The starting design is an 83-residue helical minibinder, modelled with its third and fourth helices lying across a β-sheet of its target, a PRELI/MSF1 domain-containing protein from Stentor coeruleus. All structures and binding effects described here come from computation, not from measurement.

Target sequence: MTERTFEISYNFERPWDLVCRAYLAKYPHPLLSHVETLDTLERYVDDNGCLVTCRVMTSSFLKFSSVAGFEQSVIDPINKTIYLNSNNLSHRNLNSSNEICRYSVVDDKTTLYTLSYKINVAPGLGLLIGPLINTIKGNFNKGIQVLEEIMRNRFGGPLLQTS

Starting design: MLRAMRLIVETFRSPPGSEKFEESLKELKEIYEKEKNKYKKLVLAFFIRKSEEYRAGKFGYDSEEHKRMLRRLERVLKVMEKQ

Predicted complex (target, then binder):
Amino acid sequence: MTERTFEISYNFERPWDLVCRAYLAKYPHPLLSHVETLDTLERYVDDNGCLVTCRVMTSSFLKFSSVAGFEQSVIDPINKTIYLNSNNLSHRNLNSSNEICRYSVVDDKTTLYTLSYKINVAPGLGLLIGPLINTIKGNFNKGIQVLEEIMRNRFGGPLLQTS
Amino acid sequence: MLRAMRLIVETFRSPPGSEKFEESLKELKEIYEKEKNKYKKLVLAFFIRKSEEYRAGKFGYDSEEHKRMLRRLERVLKVMEKQ
Repeated sequence: MTERTFEISYNFERPWDLVCRAYLAKYPHPLLSHVETLDTLERYVDDNGCLVTCRVMTSSFLKFSSVAGFEQSVIDPINKTIYLNSNNLSHRNLNSSNEICRYSVVDDKTTLYTLSYKINVAPGLGLLIGPLINTIKGNFNKGIQVLEEIMRNRFGGPLLQTS
Repeated sequence: MLRAMRLIVETFRSPPGSEKFEESLKELKEIYEKEKNKYKKLVLAFFIRKSEEYRAGKFGYDSEEHKRMLRRLERVLKVMEKQ
């Protein structure tokens, strides 16, 4: 079996509202260059007041290849959650992958960011699982750095705090 | 998902309501009905709904919105076919 499931998390010492604003400003960013294309196919506010976004993306995989993904995200401002569900559309070398991310309120000063990942590589390609997990963890850390930069640099200055 | 993406692209390449459009969408719906994986089923459901919106004229054939959708889907398919 060439399947791996793992979870990782990080506590932002930031209120959820601030993390959510940074999340919405996340792309494009130089640290996220592994995301080669990111196209919003649809974005709307549903009957519950949640912002629903569906995107397709292409990303670098192990430096030498690109993969295609589909992401649905739901931002619920009442319950203060961001939910992302991403699925691999390419599966010759990567049979399937599912990524669930959440940004949840812990308290009025802390936001929990979690990632749950399930990966299947093609039969005979079990040696790719280690490098793939390292890439996913690296990208998780880059995402954290980007959001912290945005919250520090774009929302902390007088010009970034208007409108 | 490669076969499904080919059908999705073919659906948006076709004028709404044309024979090719209806054939491609019918096959895509058959894939959806047989799909057991809940996450793949959600992806398929999204594109079936977009195809129905396209049929209903929510965005027009050859409009800027239609051209963008098709271009984006063709890019995704190209990456998937290179796997």

Helix 3 of the binder sets Val43, Phe46 and Phe47 against a hydrophobic patch around the target's Leu41 and Phe70, with salt bridges to target Glu42 at one side. Helix 4 runs past target Asp39 and Val56, and both ends of the binder reach the target loop spanning Leu89 to Arg92. Each candidate carries one replacement and is compared with the reference, the best design up to that point.

We begin with p.Val43Tyr in helix 3, where the valine rests on target Phe70. All told, the variant is predicted to bind much more weakly. It has no reliable modelled pose, and my inference is that a tyrosine ring is too bulky for this spot.

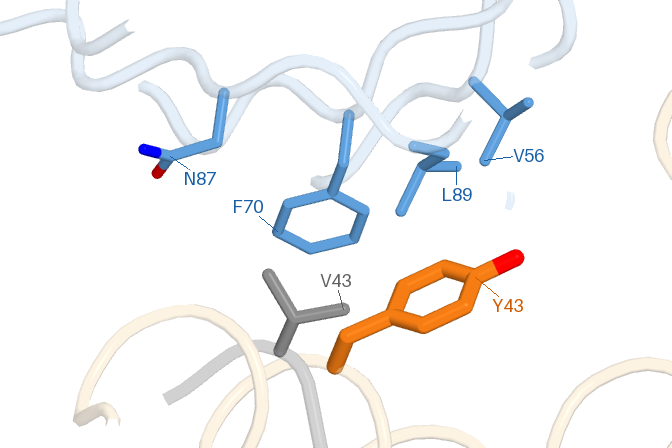
The p.Val43Tyr replacement near target Phe70 and Asn87, with the old side chain gray, the new one orange and target residues blue. The close-ups each come from a single predicted structure, whose polar contacts are dashed; only those that persist from model to model count as bonds in the text.

In helix 4, p.Val76Leu lengthens a side chain that touches target Val56. The replacement is computed to be unfavorable for binding. Leucine keeps Val56 and reaches target Ala68 and Leu89, but binder Val79 loses target Val67. The extra bulk may nudge the helix out of its seat.

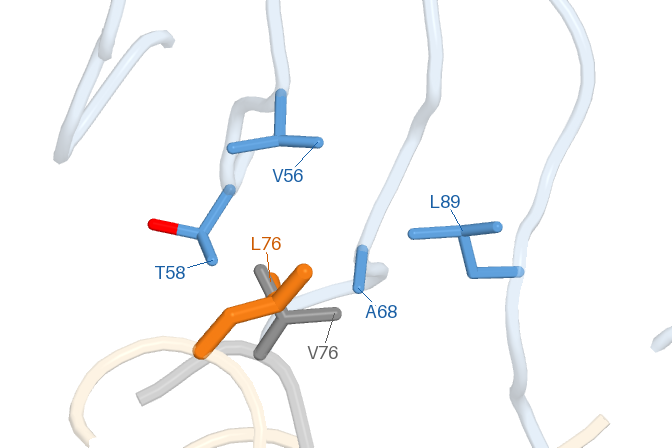
The p.Val76Leu replacement with target Val56, Ala68 and Leu89.

Over in helix 1, p.Met5Gln changes a methionine that only grazes target Leu89. Here, predicted binding goes down sharply. No dependable pose emerges, and so marginal a contact hardly explains the loss. Perhaps the methionine helps hold the binder's own helices together.

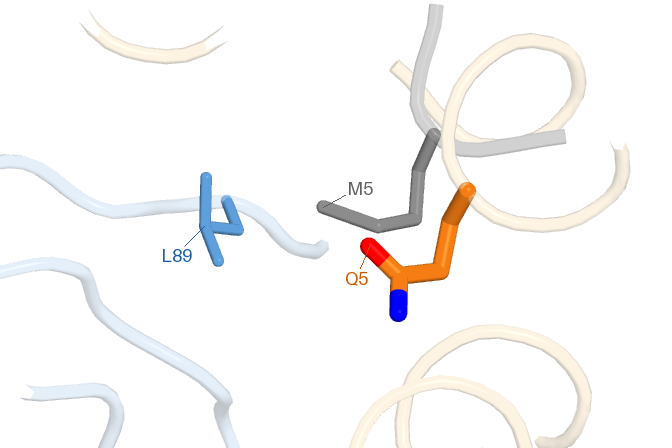
The p.Met5Gln replacement beside target Leu89.

Next is p.Met69Ser in helix 4, where the methionine lies against target Leu41. Introducing it greatly decreases the expected affinity. The complex cannot be modelled with confidence, plausibly because a short, polar serine leaves the leucine without its hydrophobic cover.

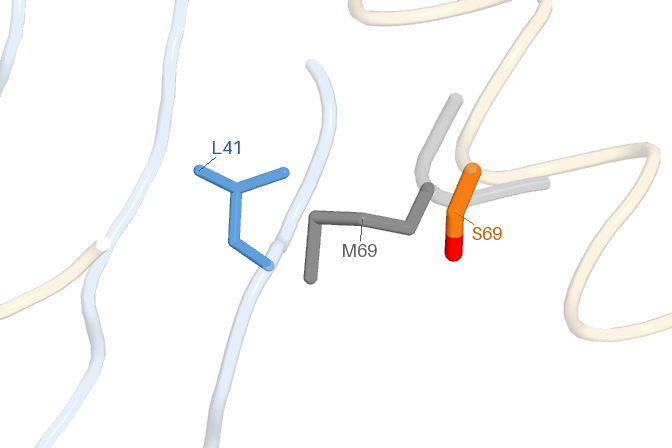
The p.Met69Ser replacement beside target Leu41.

With p.Phe47Gln, an amide replaces the helix 3 ring that contacts both Leu41 and Phe70 of the target. This candidate is probably a much worse binder, by prediction. Its placement is uncertain, but glutamine would be a poor substitute for a broad nonpolar surface between two hydrophobic partners.

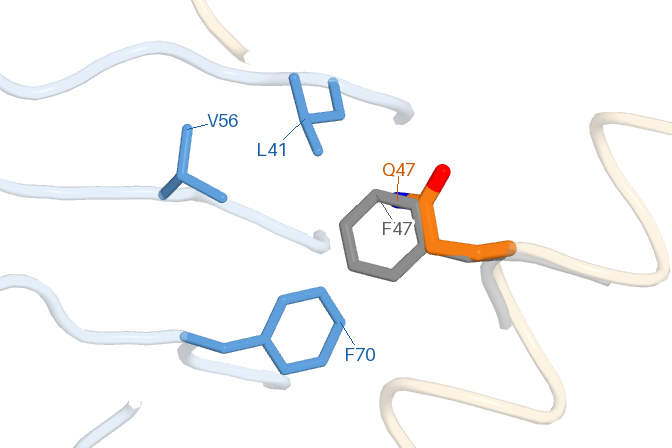
The p.Phe47Gln variant laid onto the earlier design's pose, with target Leu41, Val56 and Phe70.

Near the start of helix 3, p.Tyr39Arg exchanges a ring that lies over target Asn85, Asn87 and Asn98. On balance, the modelled variant binds more weakly. Arginine still touches Asn87 and hydrogen-bonds to Asn98, but it loses Asn85 and brings a positive charge close to target Lys118. That repulsion may outweigh the new bond.

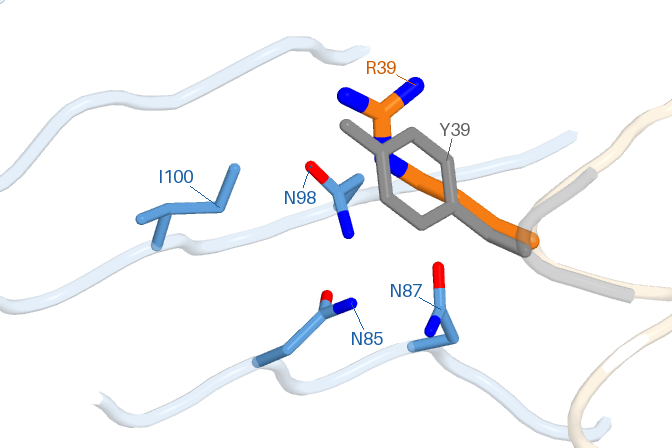
The p.Tyr39Arg replacement with target Asn85, Asn87 and Asn98.

Farther along the same helix, p.Arg49Trp replaces an arginine that forms a salt bridge with target Glu42. The prediction is strongly unfavorable for binding. There is no trustworthy pose to inspect, though tryptophan clearly has no charge to offer the glutamate.

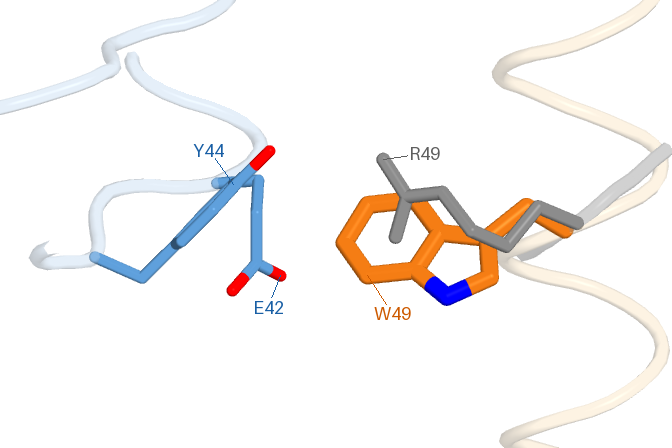
The p.Arg49Trp replacement near target Glu42 and Tyr44.

The candidate p.Arg49Leu puts a smaller, helix-friendly side chain in place of that same partner of target Glu42. Computed binding falls steeply, again without a settled pose. Since ring and aliphatic chain fare alike, the missing charge is a likelier cause than bulk.

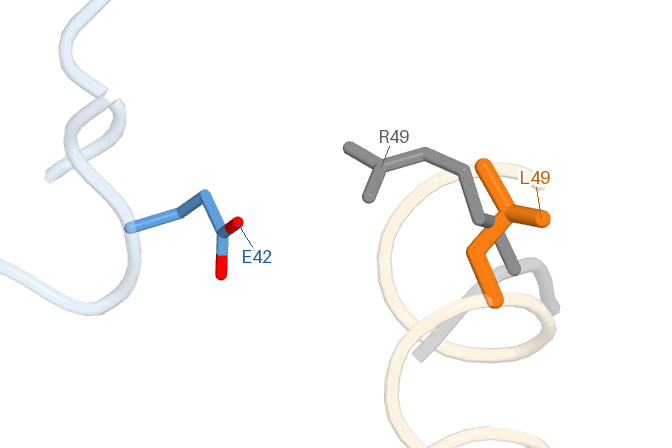
The p.Arg49Leu replacement beside target Glu42.

Then comes p.Phe46Gln, at a helix 3 ring nestled among target Leu41, Glu42, Cys54 and Phe70. This replacement greatly lowers the predicted affinity. The binder finds no convincing position, which suggests that the ring is an anchor whose packing a flexible amide cannot reproduce.

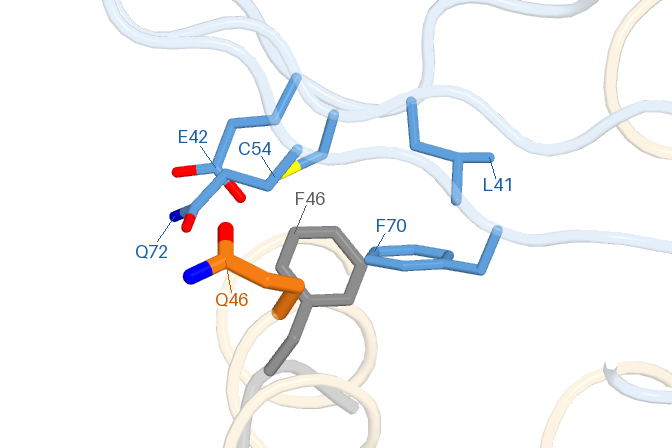
The p.Phe46Gln replacement amid target Leu41, Glu42, Cys54 and Phe70.

One turn on, p.Lys50Phe changes the binder's other salt-bridge partner for target Glu42. The model points to a worse binder. The new ring and binder Leu73 both gain contact with target Leu41, while the bridge disappears and binder Phe46 loses touch with Glu42. Added hydrophobic contact apparently does not repay the lost ion pair.

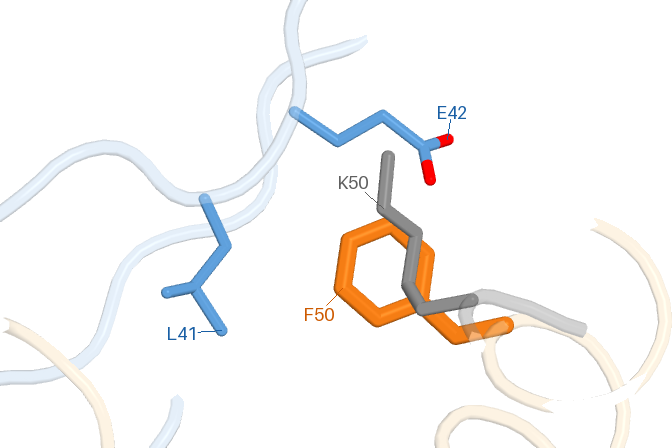
The p.Lys50Phe replacement with target Leu41 and Glu42.

Returning to the valine on target Phe70, we have p.Val43Asp. Overall, this variant is expected to bind more weakly. Aspartate keeps Phe70 and hydrogen-bonds to target Asn87. Elsewhere, binder Met1 picks up target Arg92, and binder Gln83 trades its hydrogen bond with Arg92 for one with His91. Burying a carboxylate by an aromatic ring is probably costly, so with the tyrosine result, the site seems to prefer something small and nonpolar.

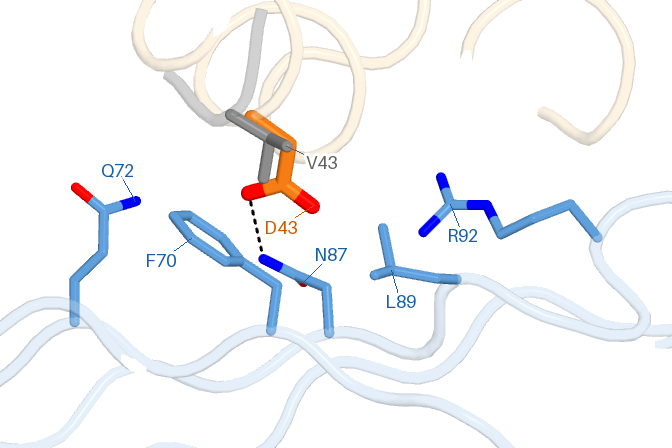
The p.Val43Asp replacement near target Phe70, Gln72 and Asn87.

In p.Met69Phe, a ring replaces the methionine lying against target Leu41. The change is predicted to be favorable for binding, and this candidate becomes the reference. Phenylalanine keeps the contact, and binder Leu73 now meets Leu41 too. Set beside the serine result, this suggests that a large hydrophobic side chain suits the position, with a rigid ring covering the leucine better than methionine does.

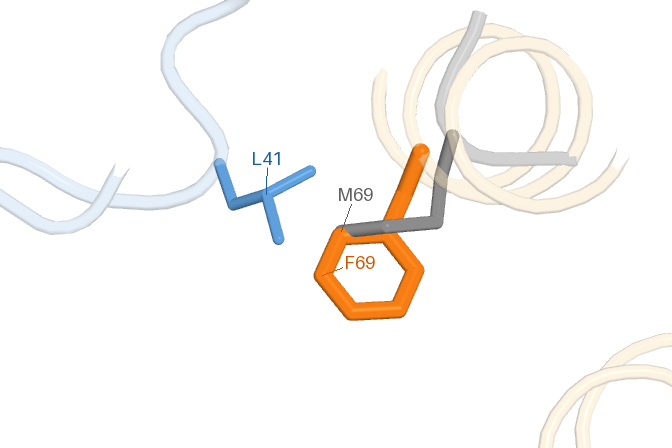
The p.Met69Phe replacement beside target Leu41.

On that Phe69 background, p.Gln83Phe alters the binder's last residue, which touches target His91, hydrogen-bonds to the backbone of target Ser66 and bonds through its own backbone to target Arg92. Modelled binding drops markedly. The ring keeps only His91. Binder Lys40 also loses its bond to the backbone of target Asn95, although binder Met1 gains target Arg92 and binder Tyr39 bonds to target Asn98. The glutamine's hydrogen bonds likely pin this end of the chain.

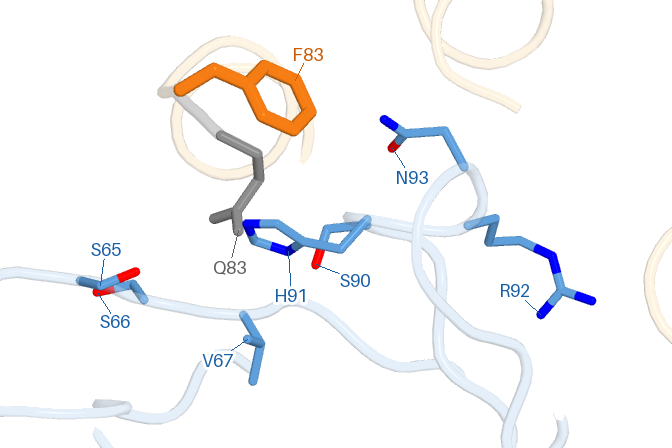
The p.Gln83Phe replacement near target Ser66, His91 and Arg92.

Late in helix 4, p.Met80His replaces a methionine resting on target Leu89 and Ser90. Introducing the histidine substantially decreases the computed affinity. It hydrogen-bonds to Ser90 but gives up Leu89, which binder Met5 now contacts. A flexible, nonpolar chain seems to serve this site better than a polar ring.

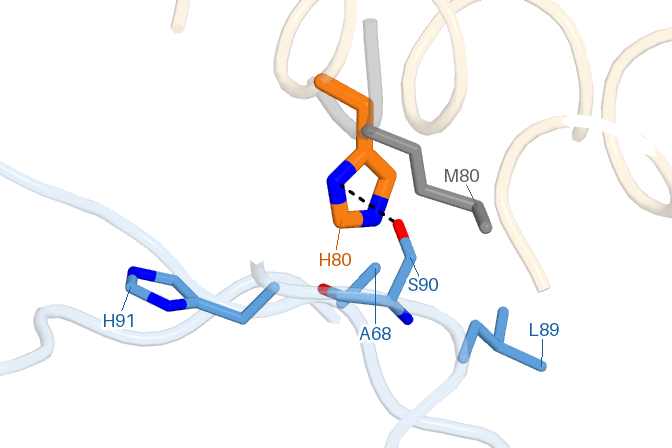
The p.Met80His replacement with target Ala68, Leu89 and Ser90.

With p.Lys50Ser, we shorten the lysine that pairs with target Glu42. The prediction is for a far poorer binder. Serine scarcely reaches the glutamate, and binder Lys40 loses its bond to target Asn95, while binder Gln83 gains target Ser90. Both replacements of this lysine forfeit the salt bridge, and serine may suffer more because it offers little packing in return.

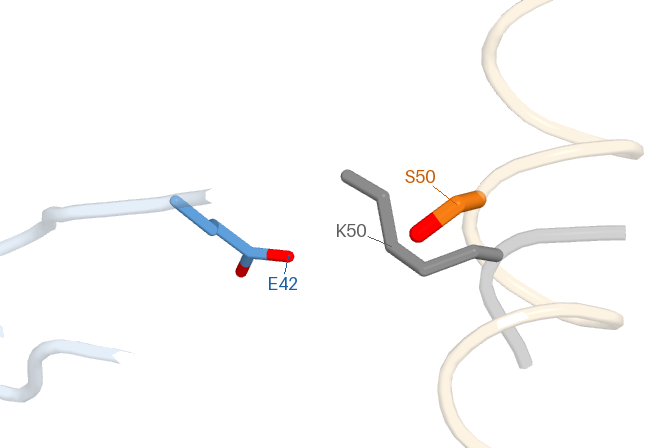
The p.Lys50Ser replacement beside target Glu42.

At the C-terminus, p.Gln83Tyr replaces the glutamine that engages target Ser66, His91 and Arg92. Taken as a whole, the variant binds more weakly in the model. Tyrosine lies along target Phe64, Ser65 and Ser66, bonding to the Phe64 backbone and, through its own backbone, to His91. These substitute hydrogen bonds may explain why it loses less than phenylalanine does.

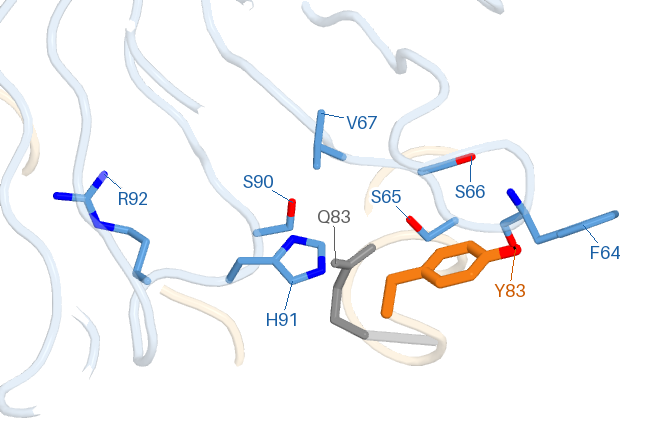
The p.Gln83Tyr replacement near target Phe64, Ser65, Ser66 and His91.

Back in helix 3, p.Tyr39Gln replaces a ring that, in the reference, touches target Asn85 and Asn98. This is computed to favor binding, and Gln39 joins Phe69 in the new reference. Glutamine hydrogen-bonds to target Asn85, Asn87 and Asn98. An amide can both donate and accept, which probably suits these asparagines, and it avoids the charge that arginine brings near target Lys118.

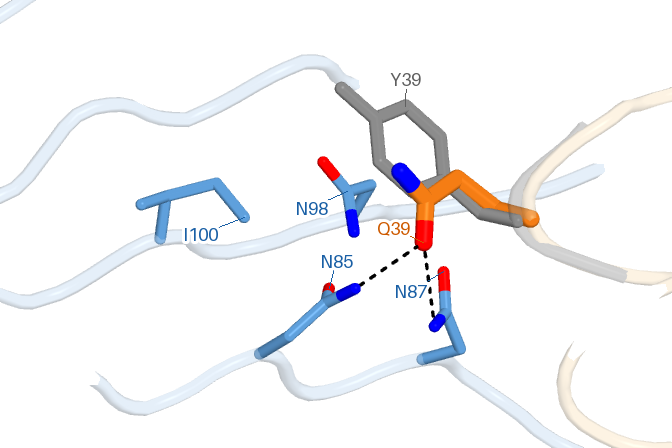
The p.Tyr39Gln replacement with target Asn85, Asn87 and Asn98.

In helix 4, p.Arg72Gly removes a side chain that contacts target Leu41, forms a salt bridge with target Asp39 and hydrogen-bonds to the backbone of target Thr40. Predicted binding goes up, and the replacement is kept. Glycine merely brushes target Asp39 and Val56, so the contacts do not explain the gain. The arginine may have crowded the interface, and binder Arg75 still pairs with Asp39, but that explanation is conjecture.

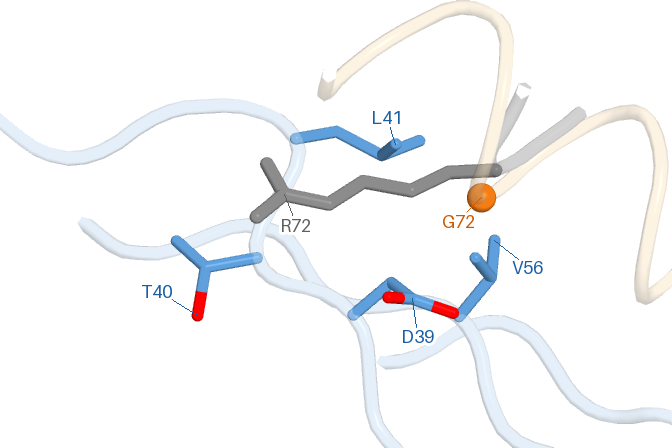
The p.Arg72Gly replacement near target Asp39, Thr40, Leu41 and Val56.

The best design overall thus combines p.Met69Phe, p.Tyr39Gln and p.Arg72Gly. It is predicted to bind far better than the starting design, and its interface is modelled with confidence.

Final design: MLRAMRLIVETFRSPPGSEKFEESLKELKEIYEKEKNKQKKLVLAFFIRKSEEYRAGKFGYDSEEHKRFLRGLERVLKVMEKQ

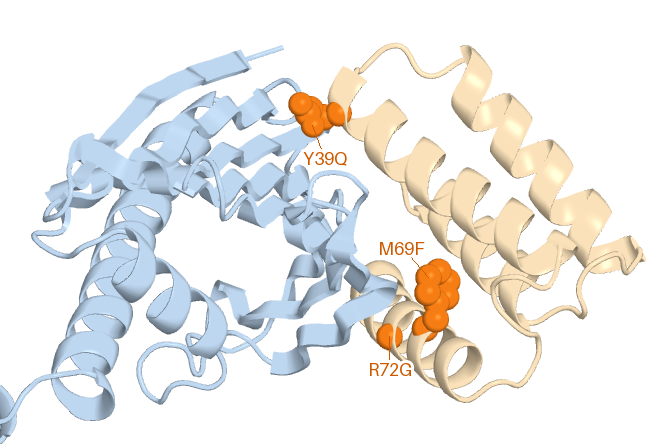
The whole final complex, with the target pale blue, the binder pale orange and the side chains that differ from the start as orange spheres.

For this target, the predictions favor a well-fitted hydrophobic center over its Leu41 and Phe70, supplied by aromatic rings at binder positions 46, 47 and 69. Nearby, they favor compact valines at binder positions 43 and 76, methionine at 80 facing target Leu89, and keeping Met5, whose role is less clear. Polar replacements among these residues fare poorly, as does extra bulk at 43 or 76.

Around that center, the predictions favor matched polar chemistry: positive side chains at binder positions 49 and 50 for target Glu42, a neutral amide at 39 for the target's asparagines, and glutamine at 83 for the backbone of target Ser66. They argue against a positive charge near target Lys118, uncharged replacements opposite Glu42 and aromatic rings at the binder's C-terminus. At binder position 72 they prefer glycine to arginine, so even a residue that makes a salt bridge can be worth replacing.